Engineer: The target is the CIDE-N domain of human lipid transferase CIDEB: PQRPFRVCDHKRTIRKGLTAATRQELLAKALETLLLNGVLTLVLEEDGTAVDSEDFFQLLEDDTCLMVLQSGQSWSP

The starting minibinder is: SPDLEEIERLLRRVFRVLRDTGDLEEALRILERAIRLMRGEMRRIGEALARMIEAAQSLPPEERRMEVRELRYLVRRLERMARREQ

Backbone model:
């Protein structure tokens, strides 16, 4: 089932609410909505914890704030 | 509820073990005690966490350290759930 998340870019200047059933779907929507390109990685906005598996993604709470990173970008506080 | 208070106490102990030592066997032992008191969705998430800890035990040390961050997130989520139900 589709679940809601909040997604931002690495500078936290663009924020979007997105729904997704899988990690792959979330990243695809984020790529389109945030106008990004290339391979994205996903982290928790709060502390940068990597969200790099579907199993962990499925255990995140609804409305979790996530950050997407392009190549060469890193999480910062 | 005495059960929810005990669950929360055990989960704080799991968090400290993961943070301070990374001792997955100890963390799992304590978590399993908490799971026996859990019900519903809290128990489902607790059991998923236990499976993740079991899987992490076979990882090389570097990968295990990275996995511990995800494990700590889930422990905190369970703590929040226990507090919310009190």
């Amino acid at each position: 089932p589709q679940r809601p998340f909040r997604v931002c870019d690495h500078k936290r200047t663009i924020r979007k609410g997105l729904t997704a059933a899988t990690r792959q779907e979330l990243l695809a929507k984020a790529l389109e909505t945030l106008l990004l390109n290339g391979v994205l990685t996903l982290v928790l906005e709060e502390d940068g914890t990597a969200v790099d598996s579907e199993d962990f993604f499925q255990l995140l709470e609804d409305d979790t704030c996530l950050m997407v990173l392009q190549s060469g970008q890193s999480w910062s506080p | 509820s005495p059960d929810l208070e005990e669950i929360e106490r055990l989960l704080r102990r799991v968090f400290r073990v993961l943070r301070d030592t990374g001792d997955l066997e100890e963390a799992l032992r304590i978590l399993e005690r908490a799971i026996r008191l859990m019900r519903g969705e809290m128990r489902r998430i607790g059991e998923a966490l236990a499976r993740m800890i079991e899987a992490a035990q076979s990882l090389p040390p570097e990968e295990r350290r990275m996995e511990v961050r995800e494990l700590r997130y889930l422990v905190r989520r369970l703590e929040r759930m226990a507090r919310r139900e009190q």

Analyst: All structures and effects on binding here are computed, not measured.

Engineer: Does P2→R/L11→Q give the target a stronger partner than the starting binder?

Analyst: No, a weaker one is predicted. Both positions lie in binder helix 1 and have no steady contact with the target, before or after. Binder M66 gains packing against target D52, and binder R77 a salt bridge to target E61, so the contacts do not explain the decline. The starting binder remains the current lead.

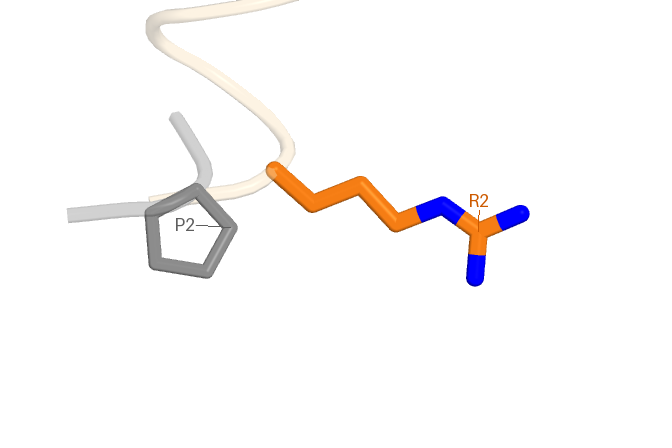
P2→R is shown with the old side chain gray and the new one orange; target residues, blue in close-ups, are too distant to appear. Throughout, dashed lines are the polar contacts of just the one model drawn; a bond that most other predictions lack is treated as absent in the text.

Engineer: What does E70→D/R76→Y do to affinity for the target?

Analyst: It sharply reduces predicted affinity, leaving no reliable bound arrangement. In the current lead's helix 4, E70 rests against target F56 near the like-charged target D52, while R76 forms a salt bridge with target D47. Aspartate keeps the negative charge on a shorter side chain, and tyrosine cannot make the bridge. Either could contribute.

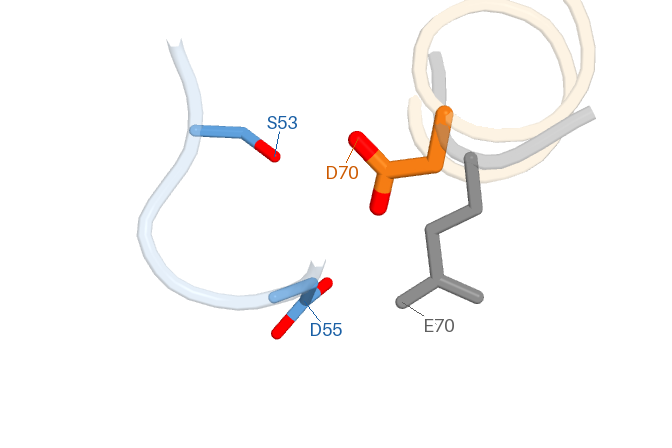
E70→D is shown near target S53 and D55, with the old binder overlaid on the new pose.

Engineer: Can M52→W/R84→S out-bind the current lead?

Analyst: No, it is predicted to fall far short, and its placement is uncertain. Binder M52, in helix 3, only grazes target F56 and L59, and binder R84, in helix 4, just reaches target E61. A bulky tryptophan might crowd the hydrophobic patch, while serine removes a positive charge near an acid, but their effects are not separated.

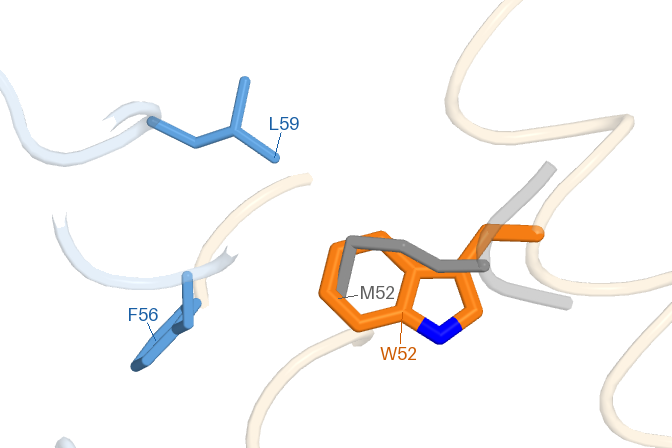
M52→W is shown with target F56 and L59.

Engineer: Does R69→Q/R77→N bind the target more tightly than the current lead?

Analyst: No, modelled binding is much weaker, with no dependable pose. Both arginines sit on binder helix 4. R69 hydrogen-bonds to the backbone of target D47 and lies against T49; R77 does likewise with the backbone of target L59 and lies against E61. The shorter, neutral amides may lack the reach or charge that suits this acidic surface.

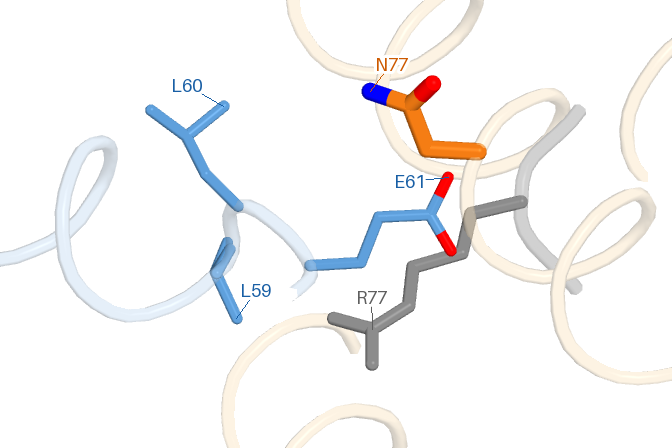
R77→N is shown with target L59, L60 and E61.

Engineer: What is the predicted consequence of F15→Y/E70→K for binding?

Analyst: Improvement, and a large one. Binder K70 keeps the packing against target F56 and replaces the like-charge pairing with target D52 by a salt bridge. Binder R84 also gains a bridge to target E61. Position 15, in helix 1, makes no lasting contact as either residue. Turning repulsion into attraction is the likely explanation, though the edits are not tested apart. Both carry forward into the current lead.

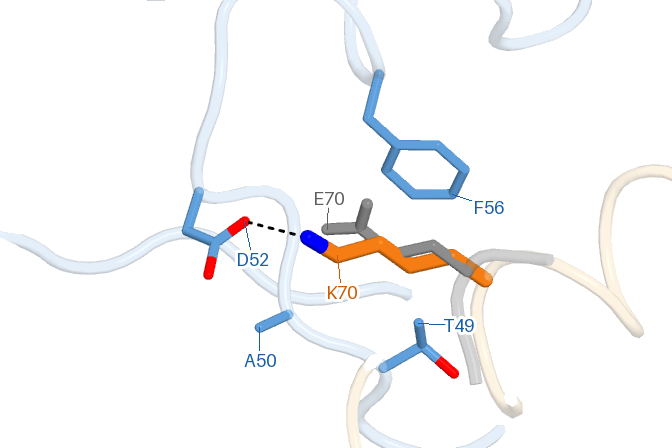
E70→K is shown with target T49, A50, D52 and F56.

Engineer: Rate K70→R/E85→R: helps, hurts, or neutral?

Analyst: It hurts predicted binding. Binder R70 retains the bridge to target D52 and the packing against F56, and adds a hydrogen bond to the backbone of target A50. Position 85, at the end of helix 4, stays out of steady contact. These contacts do not account for the loss; an extra hydrogen bond need not mean a better design.

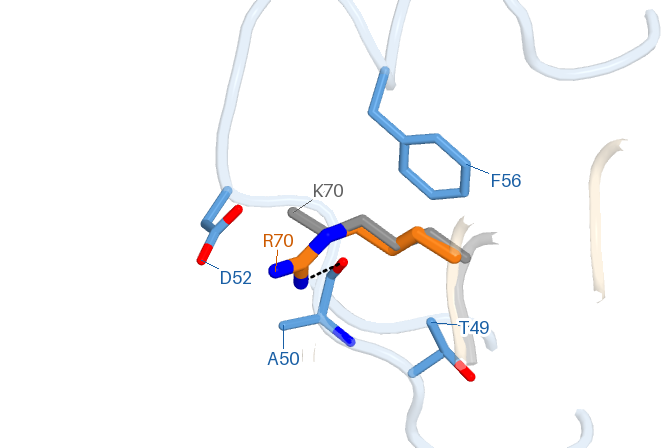
K70→R is shown with target T49, A50, D52 and F56.

Engineer: Does I45→V/R83→E make a stronger partner than the current lead?

Analyst: No, a roughly equivalent one is expected. The edits trim a hydrophobic side chain in helix 3 and reverse a charge in helix 4, and neither position engages the target before or after. Binder Y73 gains a hydrogen bond to target T64, and binder R76 a bridge to target D47, without a clear benefit. The edits are not kept.

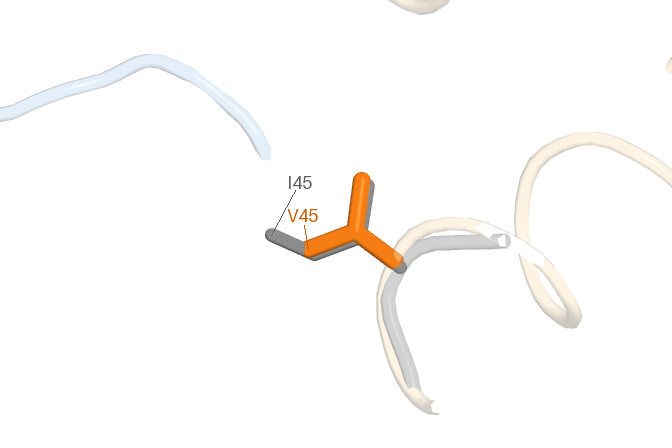
I45→V is shown with no target residue close enough to draw.

Engineer: What does P60→G/V75→A do to affinity?

Analyst: It raises computed affinity slightly. Binder position 60 is in a loop and 75 is in helix 4, both without steady target contacts in either design. Glycine loosens the backbone and alanine suits a helix better than valine, so the binder may settle a little differently, but that is inference. This design becomes the current lead.

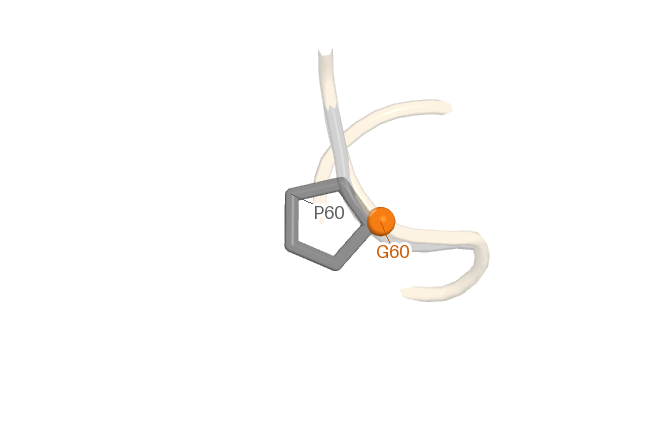
P60→G is shown with no target residue nearby.

Engineer: Can E25→R/M66→R out-bind the current lead?

Analyst: No, the prediction is a tie. Binder positions 25, in helix 2, and 66, in helix 4, hold no steady contact with either the old or the new side chains. Although the target site is acidic, adding positive charge without a partner seems to bring little. The current lead stands.

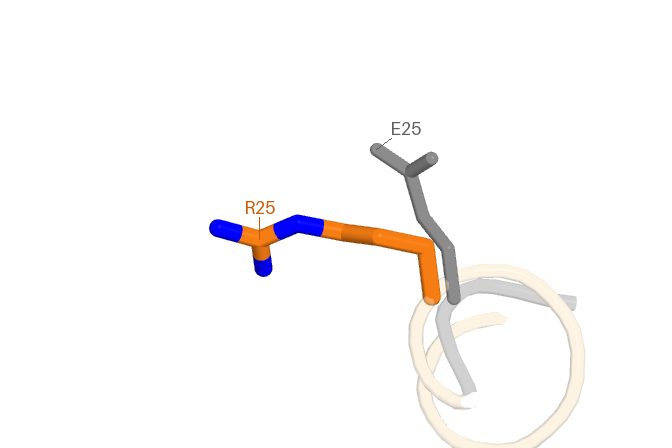
E25→R is shown with no target residue in drawing range.

Engineer: Does E5→R/R72→M bind more tightly than the current lead?

Analyst: No, modelled binding is essentially unchanged. Neither the charge reversal in helix 1 nor the loss of charge in helix 4 involves a residue that steadily touches the target. Binder R69 picks up packing against target D47 and a hydrogen bond to T49, with no evident payoff, so the edits are dropped.

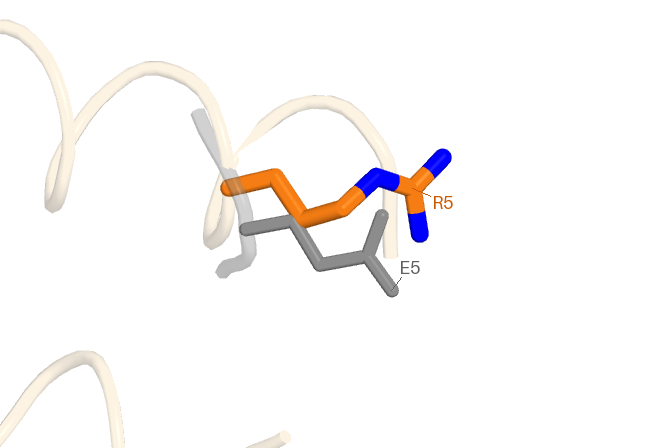
E5→R is shown without any target residue close by.

Engineer: Give me a verdict on the expected effect of R69→L/R76→H on binding.

Analyst: None. On helix 4, L69 still lies against target T49 but cannot hydrogen-bond to the D47 backbone as arginine does. Binder R76, which bridges to target E46 in the current lead, becomes a histidine with no steady contact. Binder K70 gains packing against target T49. Both arginines look dispensable in this setting, but the current lead stays.

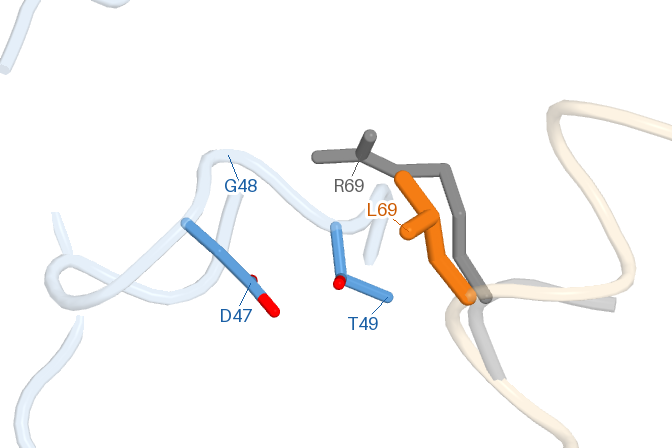
R69→L is shown with target D47, G48 and T49.

Engineer: Does Y73→R/R80→L help, hurt, or make no difference?

Analyst: It hurts badly in the prediction, and no trustworthy pose emerges. Binder Y73, midway along helix 4, nestles against target L44, F56 and L60 and hydrogen-bonds to the E61 backbone. Binder R80 forms a salt bridge with that same glutamate. Putting a charge into the hydrophobic patch is plausibly costly, though leucine also gives up the bridge.

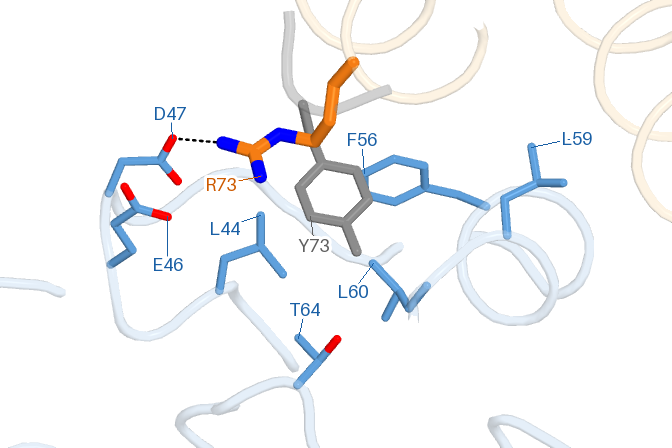
Y73→R is shown with target residues including L44, F56, L59 and L60.

Engineer: Would K70→R/R77→G give the target a stronger partner than the current lead?

Analyst: No, a far weaker one is predicted, with no reliable placement. In the current lead, K70 pairs with target D52 and touches F56, while R77 holds the backbone of target L59 and lies along E61. Glycine removes that side chain and may destabilize helix 4. K70→R also appears in an earlier weaker design, so glycine cannot take all the blame.

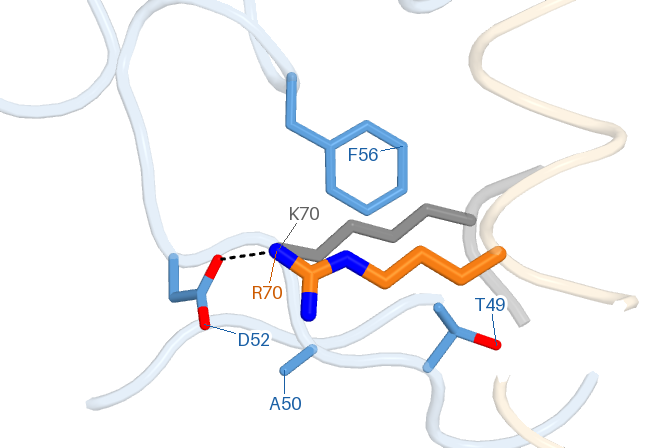
K70→R is shown beside target T49, A50, D52 and F56.

Engineer: How does L11→Q/L49→M affect affinity?

Analyst: It raises predicted affinity a little. Binder positions 11, in helix 1, and 49, in helix 3, have no steady target contact before or after, so the contacts offer no explanation. L11→Q also features in the weaker design with P2→R, which suggests that the accompanying edit or the background matters. Both edits join the current lead.

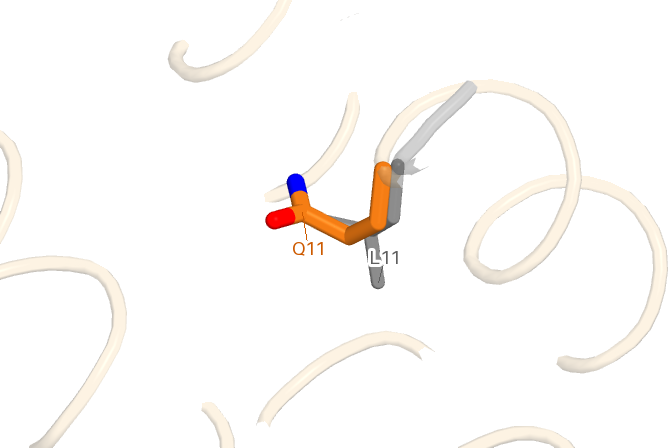
L11→Q is shown with no target residue near enough to appear.

Engineer: Can R77→F/R80→N out-bind the current lead?

Analyst: No, it is expected to tie. On helix 4, F77 keeps the packing against target E61 but loses the hydrogen bond to the L59 backbone, and N80 gives up the bridge to E61. Binder R69 also loses a bridge to target D47. New contacts, binder I45 with target L59 and binder Y73 with target T64, may compensate. The edits are not kept, but tolerance at 80 points toward Y73→R as the likelier cause of that earlier large loss.

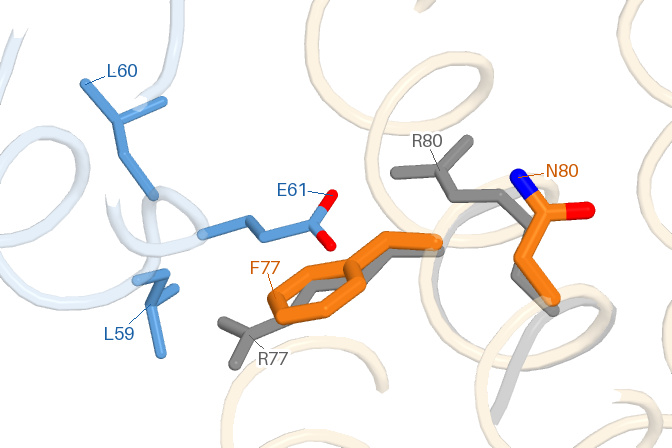
R77→F/R80→N is shown with target L59, L60 and E61.

Engineer: Does Q11→G/E32→R bind the target more tightly than the current lead?

Analyst: No, computed binding is weaker. These positions, in binder helices 1 and 2, make no steady target contact in either design, and binder R69 even gains a hydrogen bond to target T49. The contacts leave the decline unexplained. Glycine might weaken helix 1, but the charge reversal could also matter.

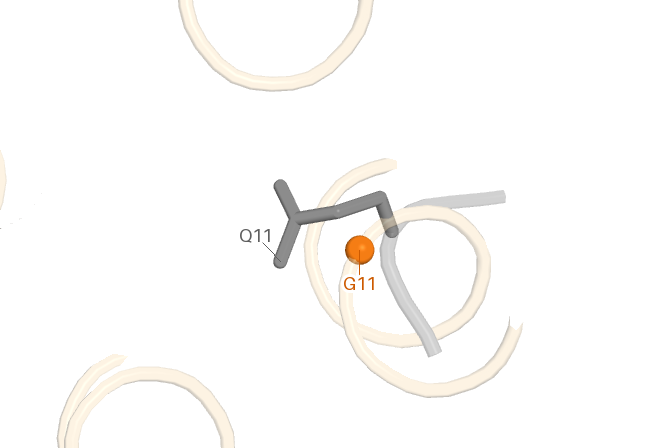
Q11→G is shown with no target residue within range.

Engineer: What is the modelled effect of M66→R/R77→Y on binding?

Analyst: None. On helix 4, M66 only brushes target A50 and D52, and R66 finds no steady partner. Binder Y77 keeps the packing against target E61 without the bond to the L59 backbone. Binder Y73 gains a hydrogen bond to target T64, while binder R69 loses its bridge to target D47. As with phenylalanine, a large ring seems able to stand in at 77. The current lead is unchanged.

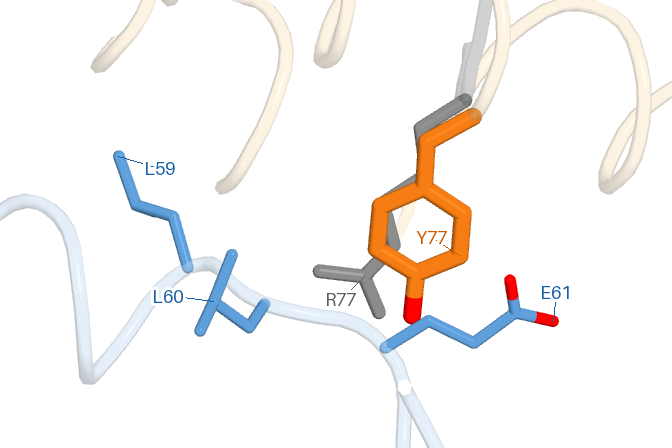
R77→Y is shown with target L59, L60 and E61.

Engineer: How do you rate A48→M/M66→L: helpful, harmful, or neutral?

Analyst: Neutral, by prediction. Binder position 48, in helix 3, rests against target L59 as either alanine or methionine, so the extra length apparently adds little. Binder L66 makes no steady contact where methionine skims target A50 and D52, and binder R69 loses its bridge to target D47. Neither edit carries forward.

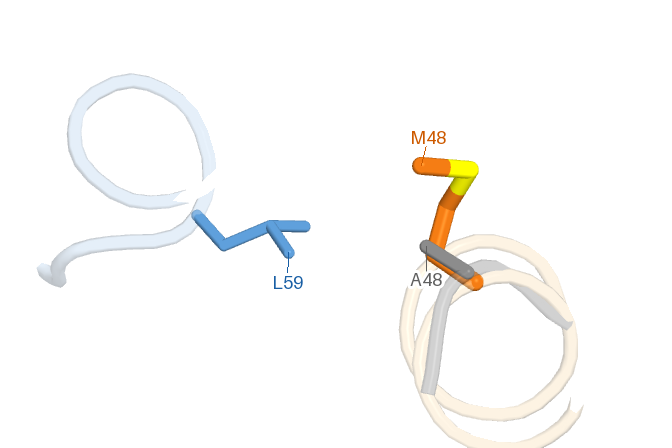
A48→M is shown with target L59.

Engineer: Which design is best overall?

Analyst: The one carrying L11→Q/F15→Y/L49→M/P60→G/E70→K/V75→A. It is predicted to bind far better than the start, with a confidently modelled interface.

Its sequence is: SPDLEEIERLQRRVYRVLRDTGDLEEALRILERAIRLMRGEMRRIGEAMARMIEAAQSLGPEERRMEVRKLRYLARRLERMARREQ

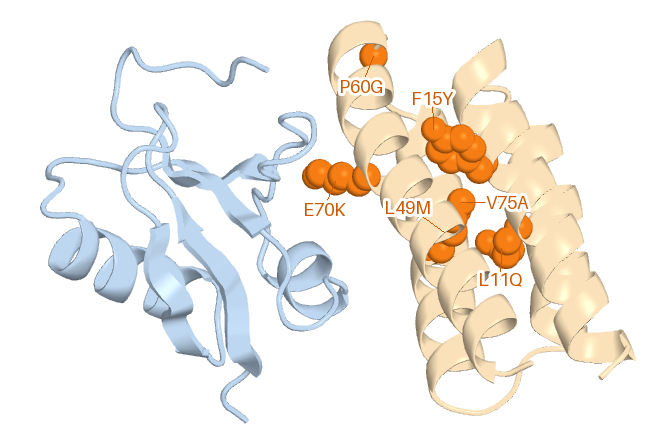
The final complex is shown with the target pale blue, the binder pale orange and the side chains that differ from the start as orange spheres.

Engineer: What does this target want from a binder?

Analyst: The predictions favor a helix that covers the target's hydrophobic L44, F56, L59 and L60 and offers positive side chains to the acids around them. On the binder, that means tyrosine at 73 and leucine at 74 on the patch, supported by alanine or methionine at 48. Lysine at 70, facing target D52, accompanies the largest gain. Position 77 appears to need a large side chain against target E61, whether arginine, phenylalanine or tyrosine. Binder R69 and R80 bridge to target D47 and E61, though each is replaceable in some combinations.

The predictions argue against an acid at binder position 70, and designs with arginine there trail the lysine version. They also disfavor designs with arginine at 73, a small residue at 77, tryptophan at 52 or glycine within a helix, while added positive charge without a partner shows no benefit. Because every design changes two residues at once, these preferences for single positions remain inferences.